# Mutations in an antibody Fv against a bacterial TPM domain-containing protein

An arginine on a β-strand stood out at this site on a bacterial TPM domain-containing protein. In the starting model, loops from both antibody chains met around it, and two acidic VL side chains paired with its charge. All structures and rankings here were computed, and none was checked by experiment.

Target sequence: MRQALLVLLVCLCLPSAADAQRLHKEKWYQEQWCSEHGGQAEVVLSDSTRADCITATHAVEHDFGPKWAEAIGQALYYSLQTGKRAGIVLILEDQRDRVYWLRLNSTIQHFKLPIDTWAIGAGAVN

Starting Fv: VH: EVQLVQSGAEVKKPGESLKISCKGSGYDFSNPQIGWVRQMPGKGLEWMGMISLVLSKIYYSEKFKVQVTISADKSISTAYLQWSSLKASDTAMYYCAREHVYQGKYESYWGQGTLVTVSS VL: DIVMTQTPLSLSVTPGQPASISCRSSQSLLGSSGGSYLHWYLQKPGQSPQLLIYEASNRASGVPDRFSGSGSGTDFTLKISRVEAEDVGVYYCMQDLQVPITFGQGTKVEIK

Structure prediction before any mutation:
């Protein structure tokens, strides 16, 4: 009991395996992409939710590859709230993450979702 | 029904100030984006800039950035276009327009226009 | 800035005949998911511009099916299969891929 709790506390102090392998935090990618596209980051909307980046033309969600599915719902919701086009920047830090890019775009194409997508990160390079 | 109603025609002299308005109705107040377009007599359409009411952020065409001020009052769903010192070359029709994406469809609604005449 | 170039600038058409207007952008208007940020407007005499075609090929609500849009990337075409008297006015292409938003010069369509 006490050793299990201590092990859990020590695990909580260490970065997860995914975090330990991350090149950069999500916010780092968001700030770079949003600035490059003339957007405003971390916009608080009238319902107290927060959009990651809003440009002149898009409301854009930034997520790592494994979160590709939830990014769809968030992007569509912020499009509804802003009247701007929905966008997703998917962060692919490893070539193995390209499966999430394929899942995202095949879902968008099949259902004709009105979402523009961008891939960034080390796994997005050709 | 979405409507954009602009303030009435203006006749002004060079050097005078002017503020024209565009009042929106029939749409969700929380997400509108209002643009301003100039049309000089016998000429085409020129985008001047726009305001995102969600962000209170203003985007200007470089040509108009120092010539006009765009603003809005969210409480009355009204956007404004303002000159501090009019010139004869400001004589034109001015439109406001709302561009919006709803259910994946692009929508565009225009005001009736405000004719501004600047002459000595 | 994205420059939008329309041809022709003026078009005189016999009623019932087809008309075609071209619009070329100085850079691609494709969004990252393959949609085109190109729209067509008609300004009838004495009226405000009205949307005809959005995102290159989609007719706006209430637009007759004699109007069609095509093209992708940098080259776009608006076609009127049979021109009617109420189609008279100035046609504009417009891009909203990025700010500043820009219009073509306009194409004036008249009936012979």
């Amino acid at each position: 009991m006490r050793q299990a709790l201590l092990v859990l506390l020590v695990c909580l102090c260490l970065p997860s395996a995914a975090d330990a392998q991350r090149l950069h935090k999500e916010k780092w990618y968001q700030e770079q992409w949003c600035s490059e596209h003339g957007g405003q980051a971390e916009v608080v909307l009238s319902d107290s939710t927060r959009a990651d980046c809003i440009t002149a033309t898009h409301a854009v969600e930034h997520d790592f590859g494994p979160k590709w599915a939830e990014a769809i719902g968030q992007a569509l919701y912020y499009s509804l709230q802003t009247g701007k086009r929905a966008g997703i920047v998917l962060i692919l830090e490893d070539q193995r993450d390209r499966v999430y890019w394929l899942r995202l775009n095949s879902t968008i194409q099949h259902f004709k979702l009105p979402i523009d997508t961008w891939a960034i990160g080390a796994g997005a390079v050709n | 029904e979405v409507q954009l109603v602009q303030s009435g025609a203006e006749v002004k002299k060079p050097g005078e100030s002017l503020k024209i308005s565009c009042k929106g109705s029939g749409y969700d107040f929380s997400n509108p984006q209002i643009g301003w377009v100039r049309q000089m007599p016998g000429k085409g359409l020129e985008w001047m800039g726009m305001i995102s009411l969600v962000l209170s952020k203003i985007y200007y065409s470089e040509k108009f950035k120092v010539q006009v001020t765009i603003s809005a009052d969210k409480s009355i769903s009204t956007a404004y276009l303002q000159w501090s010192s009019l010139k004869a070359s400001d004589t034109a029709m001015y439109y406001c327009a709302r561009e919006h994406v709803y259910q994946g469809k692009y929508e565009s609604y225009w005001g009736q226009g405000t004719l501004v005449t600047v002459s000595s | 800035d994205i420059v939008m170039t329309q041809t022709p600038l003026s078009l005189s058409v016999t009623p019932g005949q087809p008309a075609s207007i071209s619009c070329r952008s100085s850079q691609s208007l494709l969004g990252s998911s393959g949609g085109s940020y190109l729209h067509w407007y008609l300004q009838k005499p004495g009226q405000s511009p009205q949307l005809l075609i959005y995102e290159a090929s989609n007719r706006a609500s209430g637009v007759p099916d004699r109007f069609s849009g095509s093209g992708s990337g940098t080259d776009f075409t608006l076609k009127i299969s049979r021109v009617e008297a109420e189609d008279v006015g100035v046609y504009y292409c417009m891009q909203d891929l990025q700010v500043p938003i820009t219009f073509g010069q306009g194409t004036k369509v008249e009936i012979k």

Numbering runs sequentially along each chain, not by an antibody scheme. The arginine, target R85, formed its salt bridges with VL E55 and D96, while CDR-L1 reached target H58, D116 and T117. CDR-H2 covered target G38, Q40, V43, I54 and A56, and CDR-H3 lay along target G83 to R85.

## VL Y37->A

The CDR-L1 mutant VL Y37->A was inferior by the score to the starting sequence. The tyrosine had hydrogen-bonded to target H58 and D116 and rested against H58 and R85. Alanine has neither the ring nor the hydroxyl, and the mutant could not be placed reliably on the target.

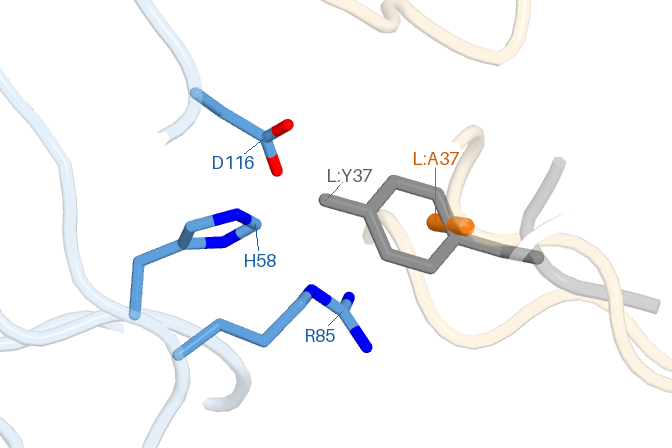
VL Y37->A beside target H58, R85 and D116, with the old side chain in gray, the new one in orange and target residues in blue. Throughout, dashed lines are the polar contacts of just the one model drawn; the text follows the consensus of the predictions, so the two can differ.

## VH V101->D

VH V101->D, in CDR-H3, was also inferior by the score. Valine had shared a backbone hydrogen bond with target G83 and lain against K84 and R85. An acid might seem suited to those basic neighbors, but no dependable arrangement emerged. Possibly this position faced their nonpolar stems, where a charge would be costly to bury.

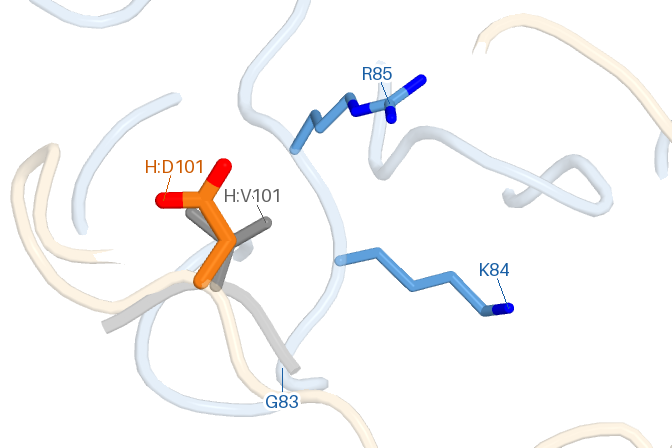
VH V101->D with target G83, K84 and R85.

## VL H39->W

By the score, VL H39->W was inferior, and the starting Fv remained the parent sequence. This CDR-L1 histidine had only grazed target R85. With tryptophan the modelled complex was uncertain, so crowding by the larger ring was a plausible but unconfirmed cause.

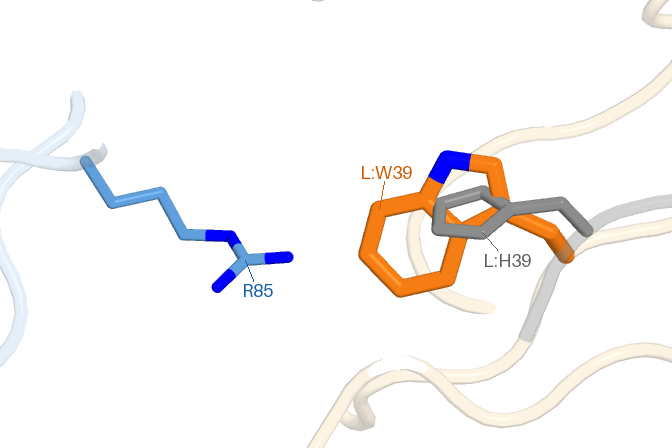
VL H39->W next to target R85.

## VL G35->I

The mutation VL G35->I in CDR-L1 proved superior by the score and entered the parent sequence. Glycine had made no consistent contact, whereas isoleucine settled against target P114, whose nonpolar ring suits a hydrophobic partner.

Elsewhere, VL S32 gained a hydrogen bond to target T117, VL Y37 packed against target D116, and VH N31 bonded to the backbone of target Q81. The benefit may have come from these adjustments as well as from the proline contact.

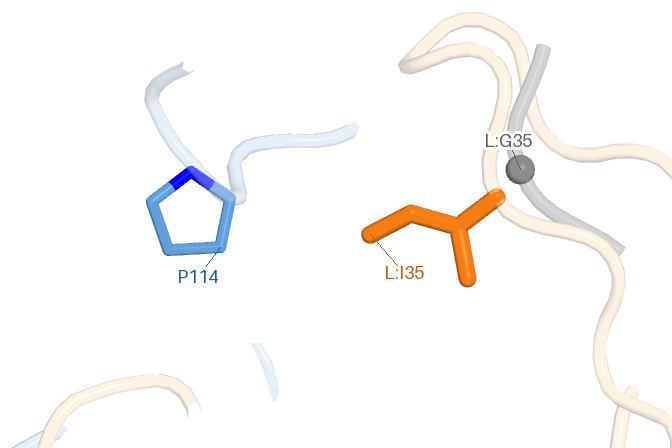
VL G35->I and target P114.

## VH L55->T

With VH L55->T in CDR-H2, the design was far superior by the score, and the mutation was carried forward alongside VL I35. Threonine touched the same target residues as leucine had: Q40, V43 and I54. The new interaction was nearby, a hydrogen bond from VH Y59 to the backbone of target G38. A shorter, more polar side chain may have let the loop sit better on this partly polar patch, though its own contacts did not explain the size of the gain.

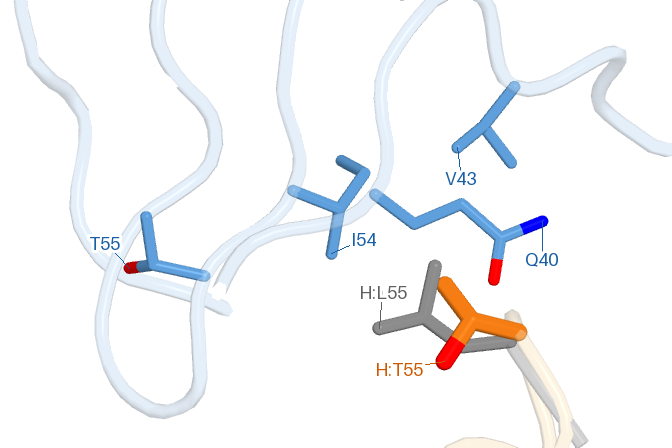
VH L55->T among target Q40, V43, I54 and T55.

## VL Y37->A in the updated parent sequence

Repeated in the parent sequence carrying VL I35 and VH T55, VL Y37->A was far inferior by the score. Here tyrosine had packed against target R85 and D116 and hydrogen-bonded to D116. Alanine kept only a glancing contact with R85, and new packing of VL S32 against target T117 did not make up the difference.

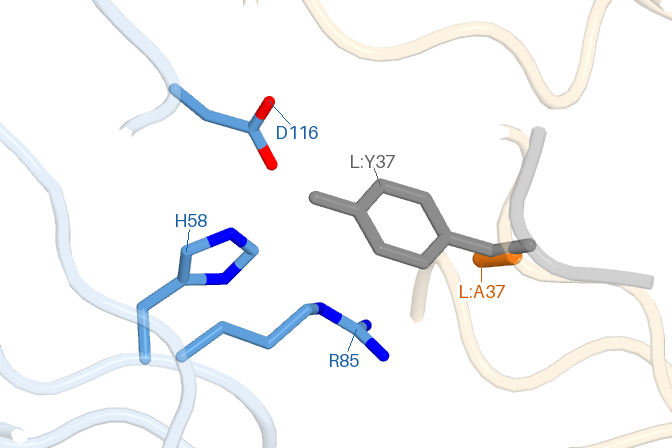
VL Y37->A in the updated parent sequence, with target H58, R85 and D116.

## VH N31->Y

The CDR-H1 mutant VH N31->Y was about level with the parent sequence by the score and was not kept. Asparagine had hydrogen-bonded to the backbone of target Q81 and touched T82. Tyrosine gave up that bond and lay across target T82 and G83, which suggested a roughly even trade of a polar contact for more packing.

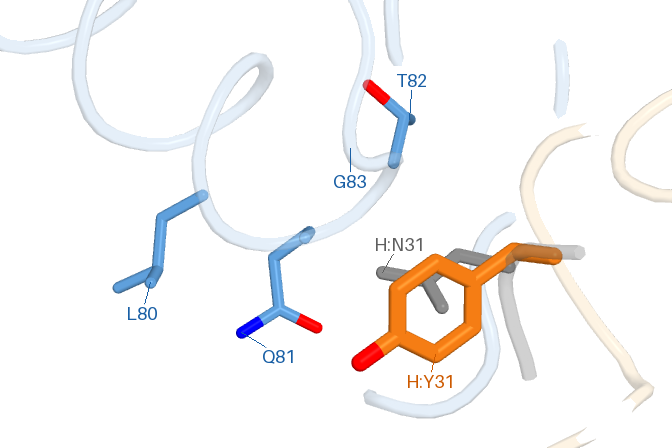
VH N31->Y along target L80, Q81, T82 and G83.

## VL Y37->D

VL Y37->D gave a mutant far inferior by the score. In place of the tyrosine's packing against target R85 and D116 and its hydrogen bond to D116, there was no trustworthy model of the complex. Aspartate could in principle pair with the arginine, but it is short, lacks a ring and would probably be repelled by target D116.

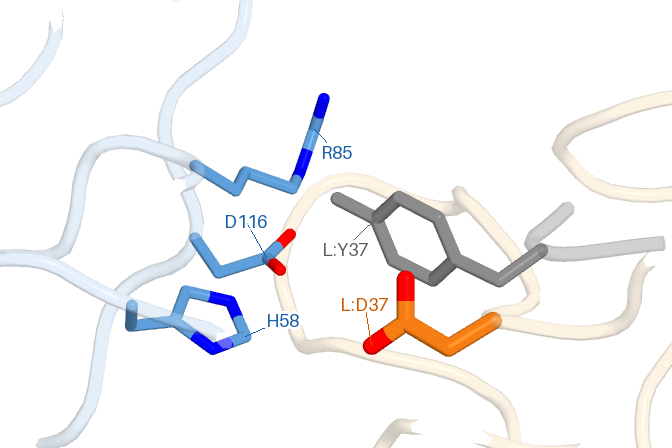
VL Y37->D near target H58, R85 and D116.

## VL G31->H

Another CDR-L1 mutation, VL G31->H, left the design far inferior by the score. Glycine had scarcely reached target D116, while histidine hydrogen-bonded to it and packed against target D116, T117 and W118. However, VL S32 and S33 both lost their backbone hydrogen bonds to D116. Glycine probably allowed a loop shape that presented the backbone to the acid, and that arrangement appeared to be worth more than the added side-chain contacts.

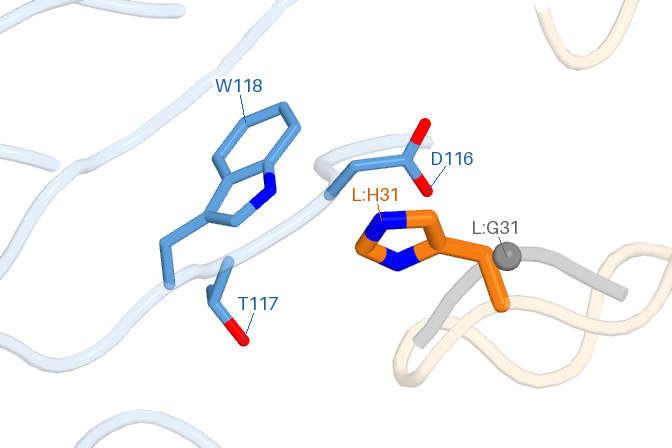
VL G31->H with target D116, T117 and W118.

## VH Y59->N

By the score, VH Y59->N in CDR-H2 was far inferior to the parent sequence. Tyrosine had hydrogen-bonded to the backbones of target G38 and A56 and leaned on A56, but asparagine hardly reached either residue.

The surroundings shifted too. VH S30 and Q33 gained hydrogen bonds to the backbones of target Q81 and A56 respectively, and VH T55 bonded to target Q40 while losing its packing against target I54. The new bonds did not offset the losses.

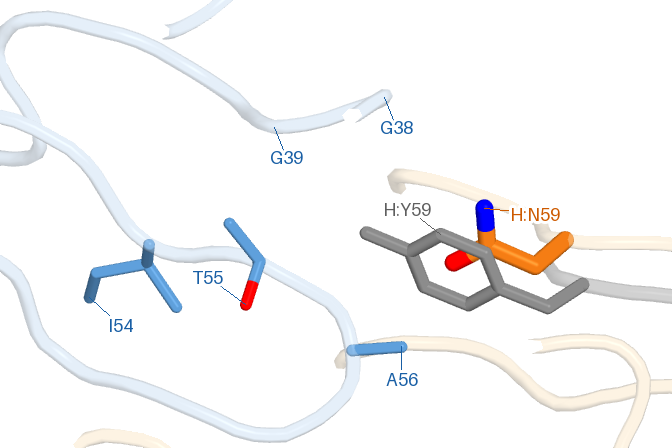
VH Y59->N beside target G38, G39, I54, T55 and A56.

## VH Y59->S

VH Y59->S was likewise far inferior by the score. Serine retained a hydroxyl but made no lasting contact with the target. Together with the asparagine mutant, this suggested that polarity alone was insufficient, and that bridging target G38 and A56 took the length and ring of tyrosine.

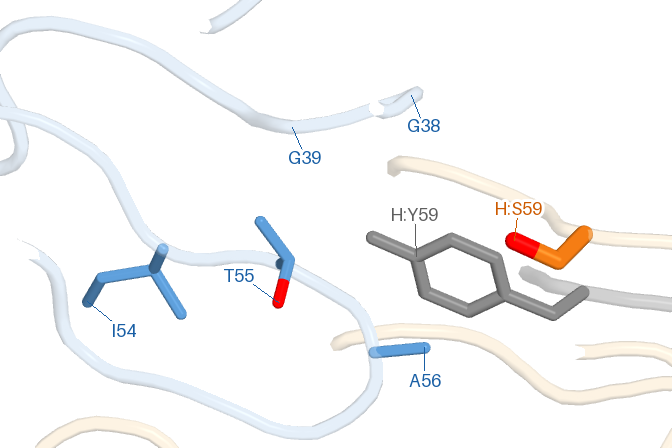
VH Y59->S with target G38, G39, I54, T55 and A56.

## VH S30->L

In CDR-H1, VH S30->L came out inferior by the score and was set aside. Serine had brushed target S46 and Q81. Leucine packed against Q81, and VH Q33 gained a hydrogen bond to the backbone of target A56. These contacts did not account for the decline, although a hydrophobic group may have been a poor match for such polar neighbors.

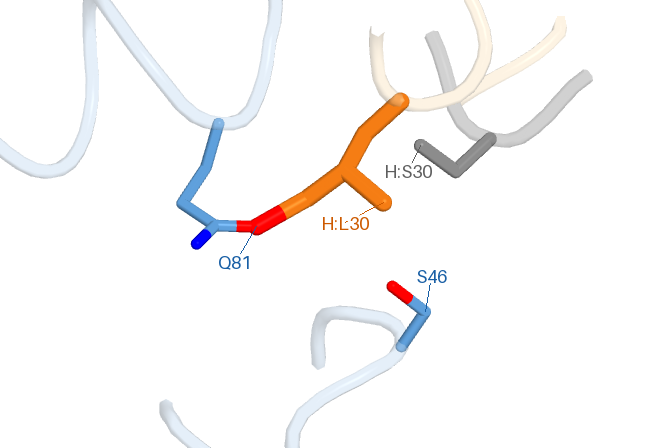
VH S30->L near target S46 and Q81.

## VL L97->Y

The CDR-L3 mutant VL L97->Y was superior by the score, and the tyrosine joined VL I35 and VH T55 in the parent sequence. Both leucine and tyrosine made only marginal contact with target T57 and R85, so the contacts left the gain unexplained. Tyrosine may have supported the loop that held neighboring VL D96 against target R85.

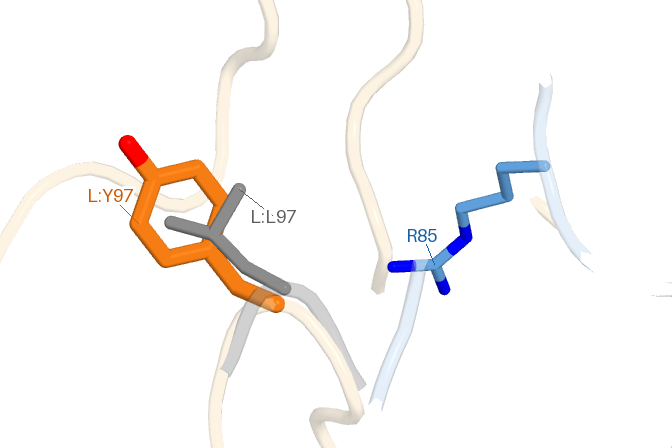
VL L97->Y and target R85.

## VL Y37->H

Against that parent sequence, VL Y37->H was inferior by the score and was not retained. Histidine preserved the packing against target R85 and D116 and the hydrogen bond to D116, and it added a bond to R85. Yet VL S32 and S33 lost their backbone hydrogen bonds to target D116, as they had with VL G31->H. A smaller ring seemed able to reproduce the tyrosine's direct contacts without supporting the surrounding loop in the same way.

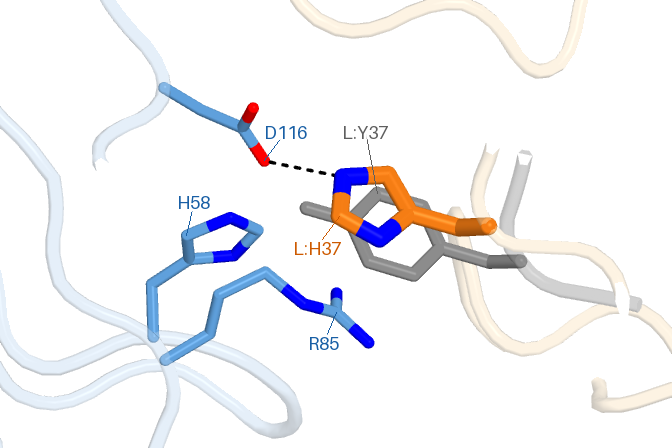
VL Y37->H with target H58, R85 and D116.

## VL G35->I / VH L55->T / VL L97->Y

The best design of the series combined VL G35->I / VH L55->T / VL L97->Y. It was far superior to the starting Fv by the score, and its interface was predicted with confidence.

Final Fv: VH: EVQLVQSGAEVKKPGESLKISCKGSGYDFSNPQIGWVRQMPGKGLEWMGMISLVTSKIYYSEKFKVQVTISADKSISTAYLQWSSLKASDTAMYYCAREHVYQGKYESYWGQGTLVTVSS VL: DIVMTQTPLSLSVTPGQPASISCRSSQSLLGSSGISYLHWYLQKPGQSPQLLIYEASNRASGVPDRFSGSGSGTDFTLKISRVEAEDVGVYYCMQDYQVPITFGQGTKVEIK

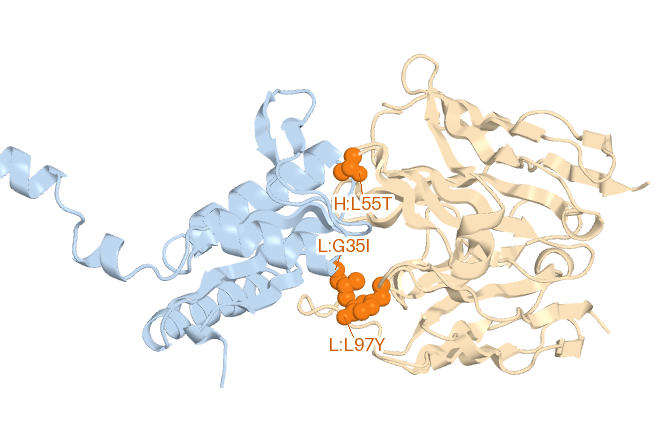
The whole final complex, with the target in pale blue, the binder in pale orange and the side chains that differ from the start as orange spheres.

## What the predictions favored

Around target R85 and D116, the predictions favored tyrosine at VL 37, spanning both residues, over alanine, aspartate or histidine. The final model also paired R85 with the acidic VL D96 and held D116 through VL S32 and S33, whose backbone bonds appeared to benefit from glycine at VL 31. Next to this polar network, a hydrophobic isoleucine at VL 35 suited target P114. Tyrosine was preferred to leucine at VL 97, for no evident reason.

On the VH side, the predictions favored tyrosine at position 59 to reach target G38 and A56, and the compact threonine over leucine at position 55, facing target Q40, V43 and I54. Valine was preferred to aspartate at VH 101, where the backbone paired with target G83.

The changes to avoid were shortening VL Y37 or VH Y59, placing an acid at VL 37 or VH 101 merely because a basic residue was near, and adding bulk at VL 31, VL 39 or VH 30. Extra contacts did not ensure better predicted binding, and both mutants that gained them while giving up the CDR-L1 backbone bonds to target D116 ranked below their parent sequence.